The target is the dynein light chain from Digenea.

Target sequence: MLSSTEKSKRPTEKRAVIKNADMHSEVQEDAVQIAAYALERFHIEKDIAAHLKKEFDRKHGPTWHCVIGKNFGSYVTHETGNFIYFYLQDRAILLFKSG

Starting antibody, heavy chain (HC) then light chain (LC), each numbered straight through from its first residue: VH: QVQLQESGPGLVKPSETLSLTCTVSGGSINDIKYYWGWIRQPPGKGLEWIGSIRVTGRTYYNPSLKSRVTISVDTSKNQFSLKMNSMTAADTAVYYCARERLLWILGEEVIPTFSIDYWGQGTLVTVSS VL: QSALTQPPSVSGAPGQRVAISCTGSSAITRNGFIVHWYQQLPRTAPKLLIYGNDKRPSGVPDRFSGSQSGTSASLVITGLQPEDEADYFCQSLDLDTDELVFGTGTKVTVL

Every structure and binding effect described here is computed, and nothing has been measured in a laboratory.

What happens in the first trial, when HC P112Q and LC D98Y are made together? In the starting design, HC P112 packs against the target's K14, and LC D98 forms a salt bridge with the same lysine. The pair is predicted to be harmful, so the starting design stays as the working design. Q112 and Y98 both make only slight contact with K14, the pose shifts, and HC I111 loses its packing on target R15. A likely reason is that neutral tyrosine cannot replace aspartate's charge beside a lysine.

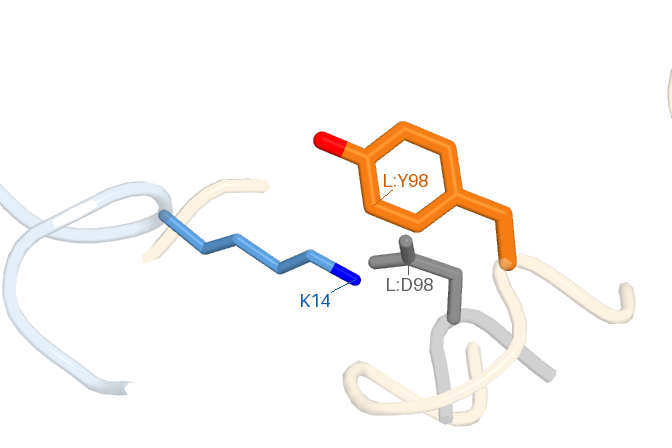
Close-up of LC D98Y near target K14, with the old side chain in gray, the new one in orange and the target in blue. Throughout, dashed lines are the polar contacts of just the one model drawn; some don't hold up in repeat predictions, and the text doesn't count them.

Can the third heavy-chain loop take L102V and I111P? HC L102 gives a backbone hydrogen bond to target Q33, while HC I111 packs on target R15. Together these substitutions are predicted to be very harmful, and neither is kept. The model cannot place V102 or P111 with confidence, so no new contacts can be read. Proline's rigid backbone may disturb the loop, though the trial cannot separate it from L102V.

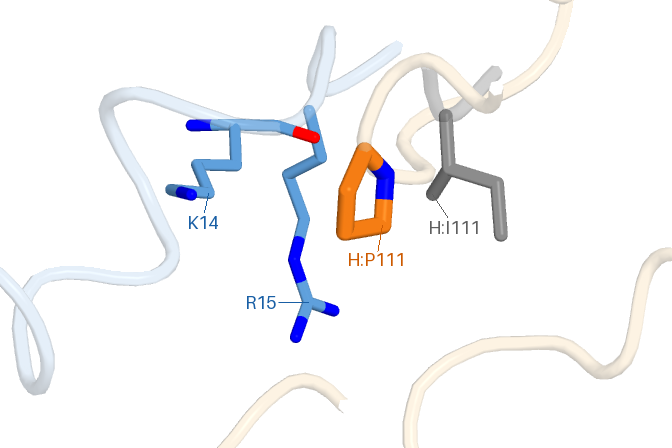
Close-up of HC I111P laid onto the earlier design's pose, with target K14 and R15.

How does the working design respond to HC I32Y with LC D98Y? HC I32 packs on target Y37 and E40, and LC D98 holds its salt bridge with K14. This combination is predicted to be harmful and is dropped. Y32 keeps Y37 but not E40, Y98 rests against K14, and HC W104 loses its backbone hydrogen bond to Q33. Packing on K14 probably does not make up for the lost charge pair.

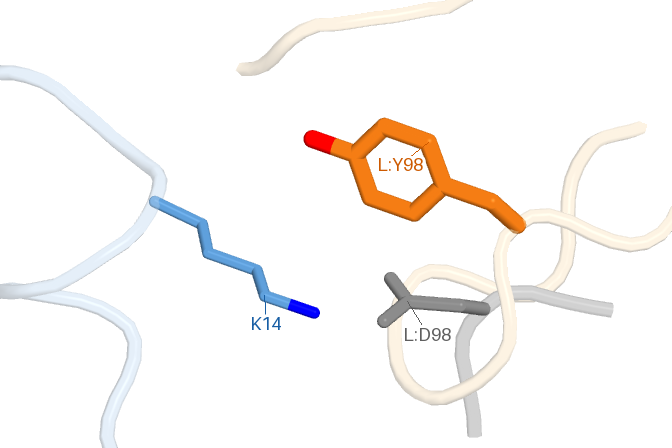
Close-up of LC D98Y with target K14.

Does the light chain gain from N31D and D96H? LC N31 lies close to target P11 and R15 with little real contact, and LC D96 is just as marginal beside S8. The trial is predicted to be harmful, leaving the working design unchanged. D31 does form a salt bridge with R15, while H96 has no steady contact with the target. The contacts do not explain why a new charge pair comes with a worse result.

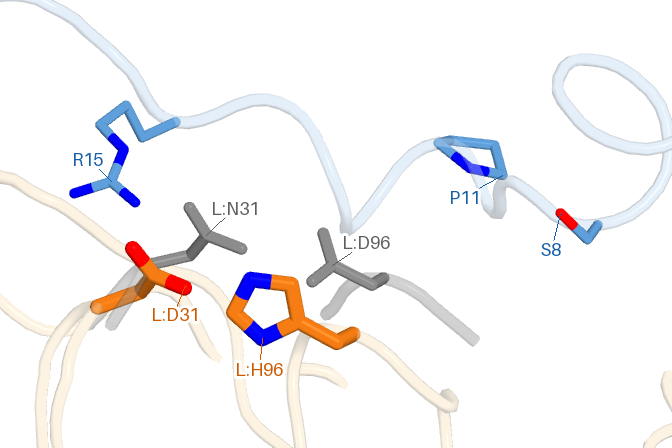
Close-up of LC N31D and D96H with target S8, P11 and R15.

What if two heavy-chain residues become isoleucine, W104I and E109I? HC W104 packs on target K14, R15, V32, Q33, A36 and L88 and adds a backbone hydrogen bond to Q33; HC E109 packs on R15. The prediction is very harmful, and both substitutions are discarded. Neither isoleucine gets a trustworthy position in the model. Isoleucine is smaller than tryptophan and lacks glutamate's charge, so either loss could matter.

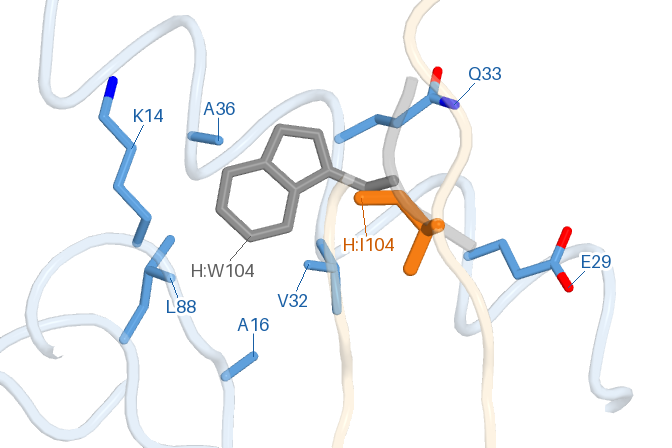
Close-up of HC W104I with target K14, A16, E29, V32, Q33, A36 and L88.

Is there room for HC L106Y alongside LC D98S? HC L106 packs on target S25 and E29 and makes a backbone hydrogen bond to E29; LC D98 is still paired with K14. This pair is predicted to be very harmful and goes no further. Y106 keeps those contacts and adds Q28, but S98 only grazes R10 and T12, the pose shifts, and W104 loses its backbone bond to Q33. The missing charge opposite K14 is a plausible cause, though L106Y may contribute.

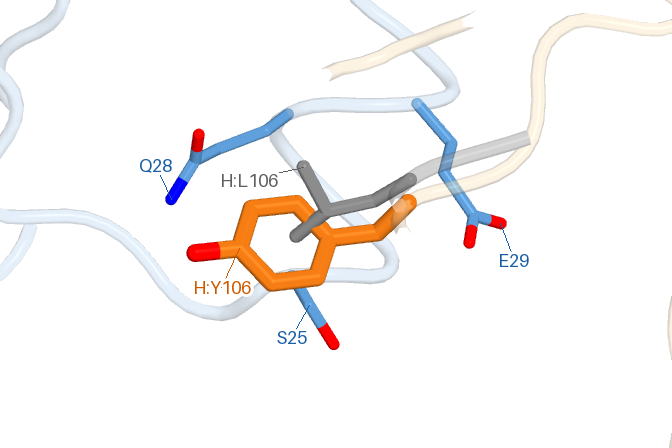
Close-up of HC L106Y with target S25, Q28 and E29.

What do HC P112L and LC L95P do around K14? HC P112 packs on that lysine, and LC L95 reaches it through a backbone hydrogen bond. The two together are predicted to be harmful, and the working design stands. L112 moves to target T12 and P95 has no steady contact. In the shifted pose, HC K33 gains Y37 and W104 gains A16, but V110 loses its backbone pairing with A16 and its packing on V32, and I111 leaves R15. Proline has no backbone N-H to offer, which may weaken the light chain's hold here.

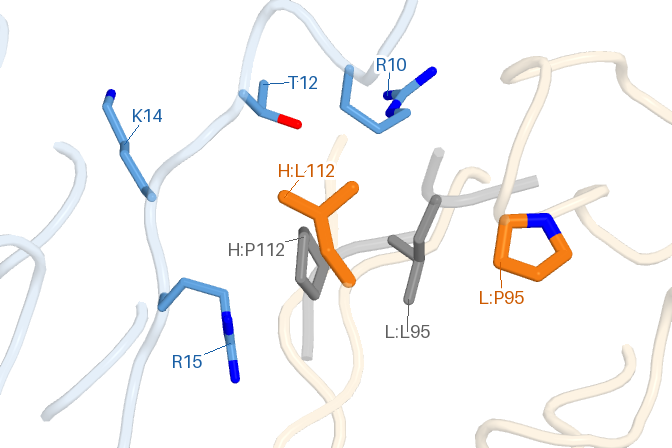
Close-up of LC L95P and HC P112L with target R10, T12, K14 and R15.

Could HC W104Y work when I32G is made too? W104 covers the broad patch from K14 to L88, and I32 packs on Y37 and E40. Binding is predicted to suffer: the trial is harmful, and neither substitution is carried forward. Y104 keeps V32, Q33, A36, L88 and the backbone bond to Q33 and gains A16, but gives up K14 and R15. G32 hardly meets Y37. New contacts from HC R54, HC L106 and LC D98 accompany a shifted pose in which V110 and I111 lose theirs. Both new side chains are smaller, so lost packing is a reasonable inference.

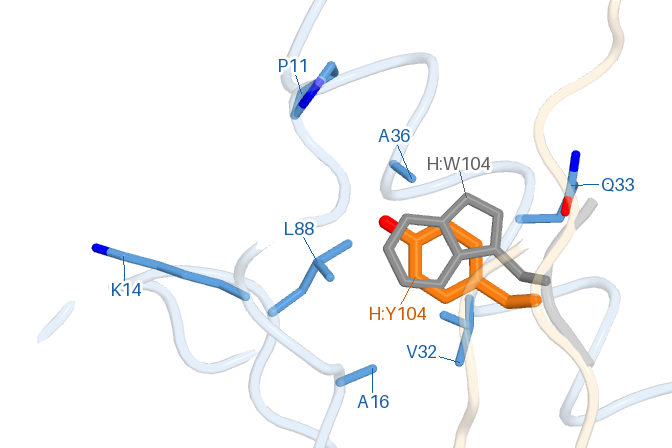
Close-up of HC W104Y with target P11, K14, A16, V32, Q33, A36 and L88.

What follows from HC I111T and LC T97V? HC I111 packs on target R15, whereas LC T97 has no steady contact with the target. The pair is predicted to be helpful, and both substitutions enter the working design. T111 still packs on R15, V97 remains without contact, and HC P112 and LC L95 now pack on R15 as well, although W104 loses its backbone bond to Q33. The fuller packing around R15 may be what helps, but the two substitutions are not tested apart.

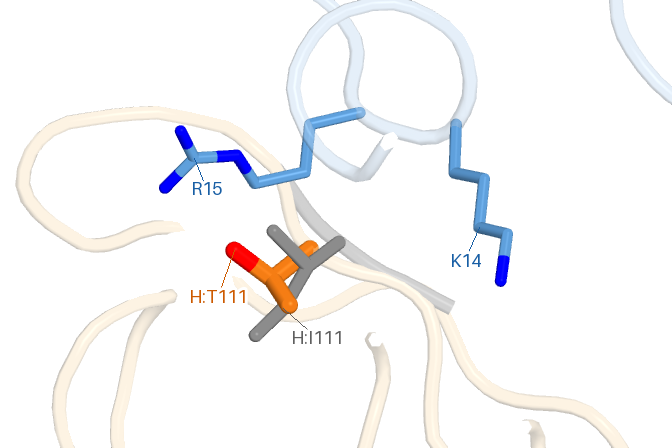
Close-up of HC I111T with target K14 and R15.

Would the new working design accept HC P112V and LC D98L? HC P112 now packs on both K14 and R15, and LC D98 keeps its salt bridge with K14. The trial is predicted to be harmful and is set aside. V112 holds K14 only, and L98 packs on target P11. The shifted pose brings in HC I32, K33 and R58, the last through a salt bridge with E13, but costs HC E109 its packing and salt bridge with R15 and V110 its backbone bond to A16. Losing charge pairs at both K14 and R15 probably outweighs those gains.

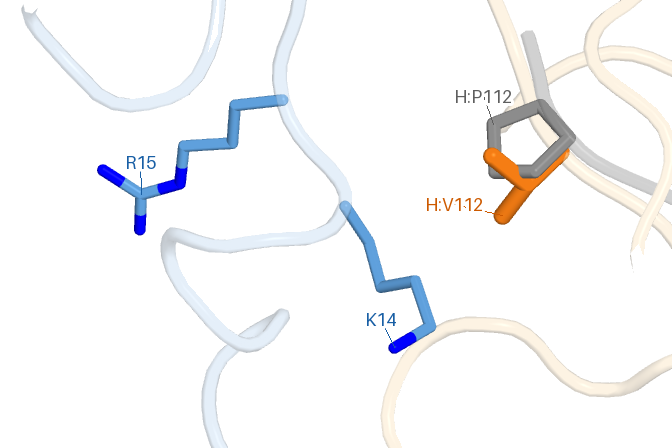
Close-up of HC P112V with target K14 and R15.

How much bulk can HC V110W add, with LC L95Y beside it? V110 pairs with A16 through the backbone and packs on I18 and V32; L95 packs on K14 and R15 and has a backbone hydrogen bond to K14. The result is predicted to be very harmful, so the working design is kept. W110 retains A16 and I18 and reaches S25, Q28 and E29, while Y95 barely meets T12. W104 loses R15, and L106 loses S25 and its backbone bond to E29. The large tryptophan may crowd out its neighbours, though L95Y also costs contacts.

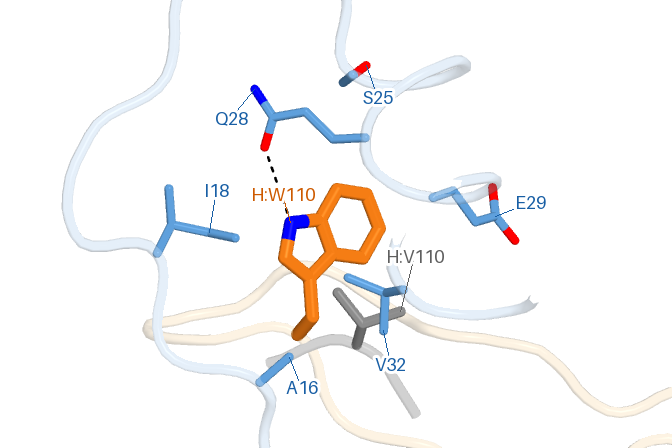
Close-up of HC V110W with target A16, I18, S25, Q28, E29 and V32.

What becomes of HC T111N and LC K55F? T111 packs on R15, and K55 forms a salt bridge with target E29. Together they are predicted to be very harmful, and neither is retained. The model offers no reliable placement for N111 or F55. Phenylalanine cannot pair with E29's charge, which may be part of the problem.

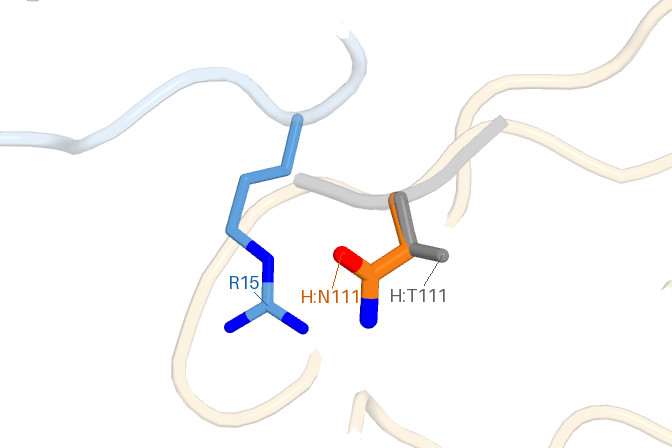
Close-up of HC T111N with target R15.

Can HC R58S and LC L95Q be tolerated? R58 has only a faint contact with target E6, while L95 holds K14 by its backbone and packs on K14 and R15. The trial is predicted to be harmful and is not adopted. S58 and Q95 have no steady contact. HC S52 and Y60 pick up contacts with K9 and R10 as the pose shifts, but E109 loses R15 and P112 loses K14. Polar glutamine may suit the packing place of L95 poorly.

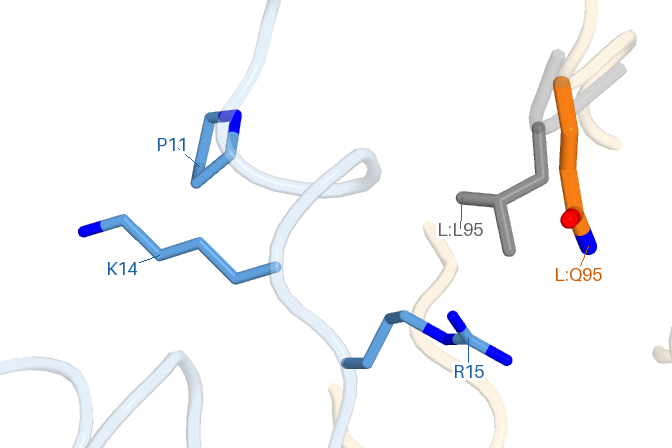
Close-up of LC L95Q with target P11, K14 and R15.

What changes with HC Y35H and R54Y? Y35 has no steady contact with the target, and R54 makes a salt bridge with E40. This pair is predicted to be helpful and becomes part of the working design. H35 still touches nothing steadily, but Y54 packs on Y37 and E40. I32 gains I34, and T56 packs on Y37 and hydrogen-bonds to E40, while W104 loses R15 and L106 its backbone bond to E29. Aromatic packing on Y37 may repay the lost salt bridge, though Y35H could also play a part.

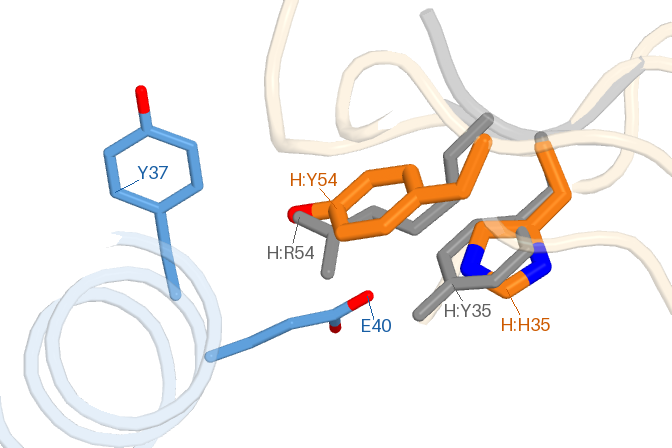
Close-up of HC R54Y and Y35H, the old binder laid onto the new pose, with target Y37 and E40.

Do HC D31S and F114L matter, given that neither D31 nor F114 has steady contact with the target? They are predicted to be helpful as a pair, and both are carried forward. S31 and L114 also make no steady contact, so the interface does not explain the gain.

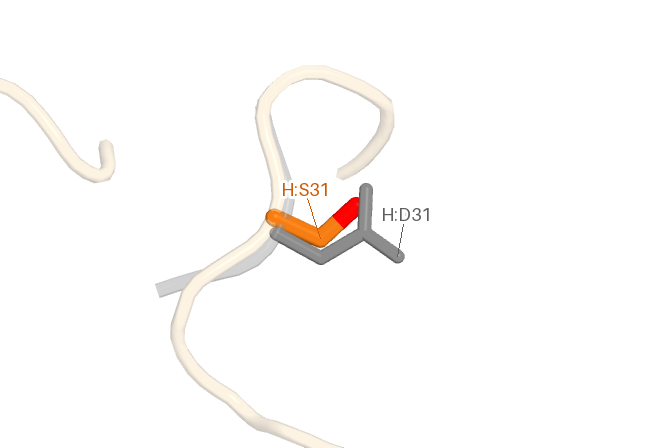
Close-up of HC D31S, with no target residue close enough to be drawn.

And what of HC L106F with T111R? L106 packs on S25 and E29, and T111 packs on R15. The trial is predicted to be harmful, and the working design stays as it is. F106 moves from S25 to Q28 while keeping E29. R111 still packs on R15, but with like charges close together, and P112 and LC L95 lose their packing there. Repulsion between the two arginines is a likely contributor.

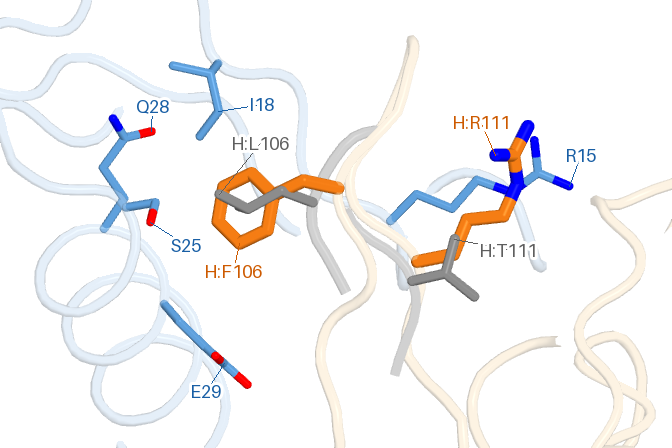
Close-up of HC L106F and T111R with target R15, I18, S25, Q28 and E29.

Which design is best overall? It is the one carrying HC D31S, Y35H, R54Y, I111T and F114L with LC T97V, and it is predicted to be far better than the start.

Final design: VH: QVQLQESGPGLVKPSETLSLTCTVSGGSINSIKYHWGWIRQPPGKGLEWIGSIYVTGRTYYNPSLKSRVTISVDTSKNQFSLKMNSMTAADTAVYYCARERLLWILGEEVTPTLSIDYWGQGTLVTVSS VL: QSALTQPPSVSGAPGQRVAISCTGSSAITRNGFIVHWYQQLPRTAPKLLIYGNDKRPSGVPDRFSGSQSGTSASLVITGLQPEDEADYFCQSLDLDVDELVFGTGTKVTVL

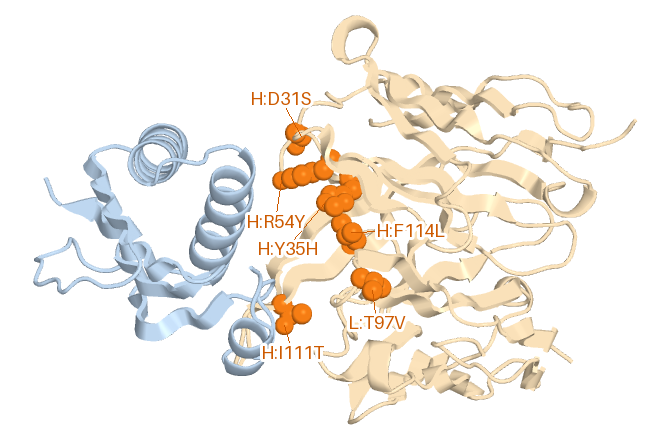
The whole final complex, target in pale blue and binder in pale orange, with side chains that differ from the start as orange spheres.

What, then, does this target want from a binder? The predictions favor a negative charge at LC D98 facing K14: tyrosine, serine and leucine all came in harmful trials, though always with a partner. HC E109 similarly pairs with R15. They favor keeping W104, whose broad packing covers V32, Q33 and A36, and leucine at HC 106 beside S25 and E29. V110 fits by A16 and I18, where tryptophan did poorly in company with L95Y.

Near K14 and R15, HC P112 and LC L95 are best left alone, since every replacement tried came in a harmful pair. At HC 111, threonine came with a gain, while proline, asparagine and arginine did not; an added positive charge by R15 looks especially unwise. Around Y37 and E40, I32 and an aromatic Y54 look favorable, with T56 adding a hydrogen bond. Some gains, such as D31S with F114L, arise away from the target, and contacts alone cannot account for them.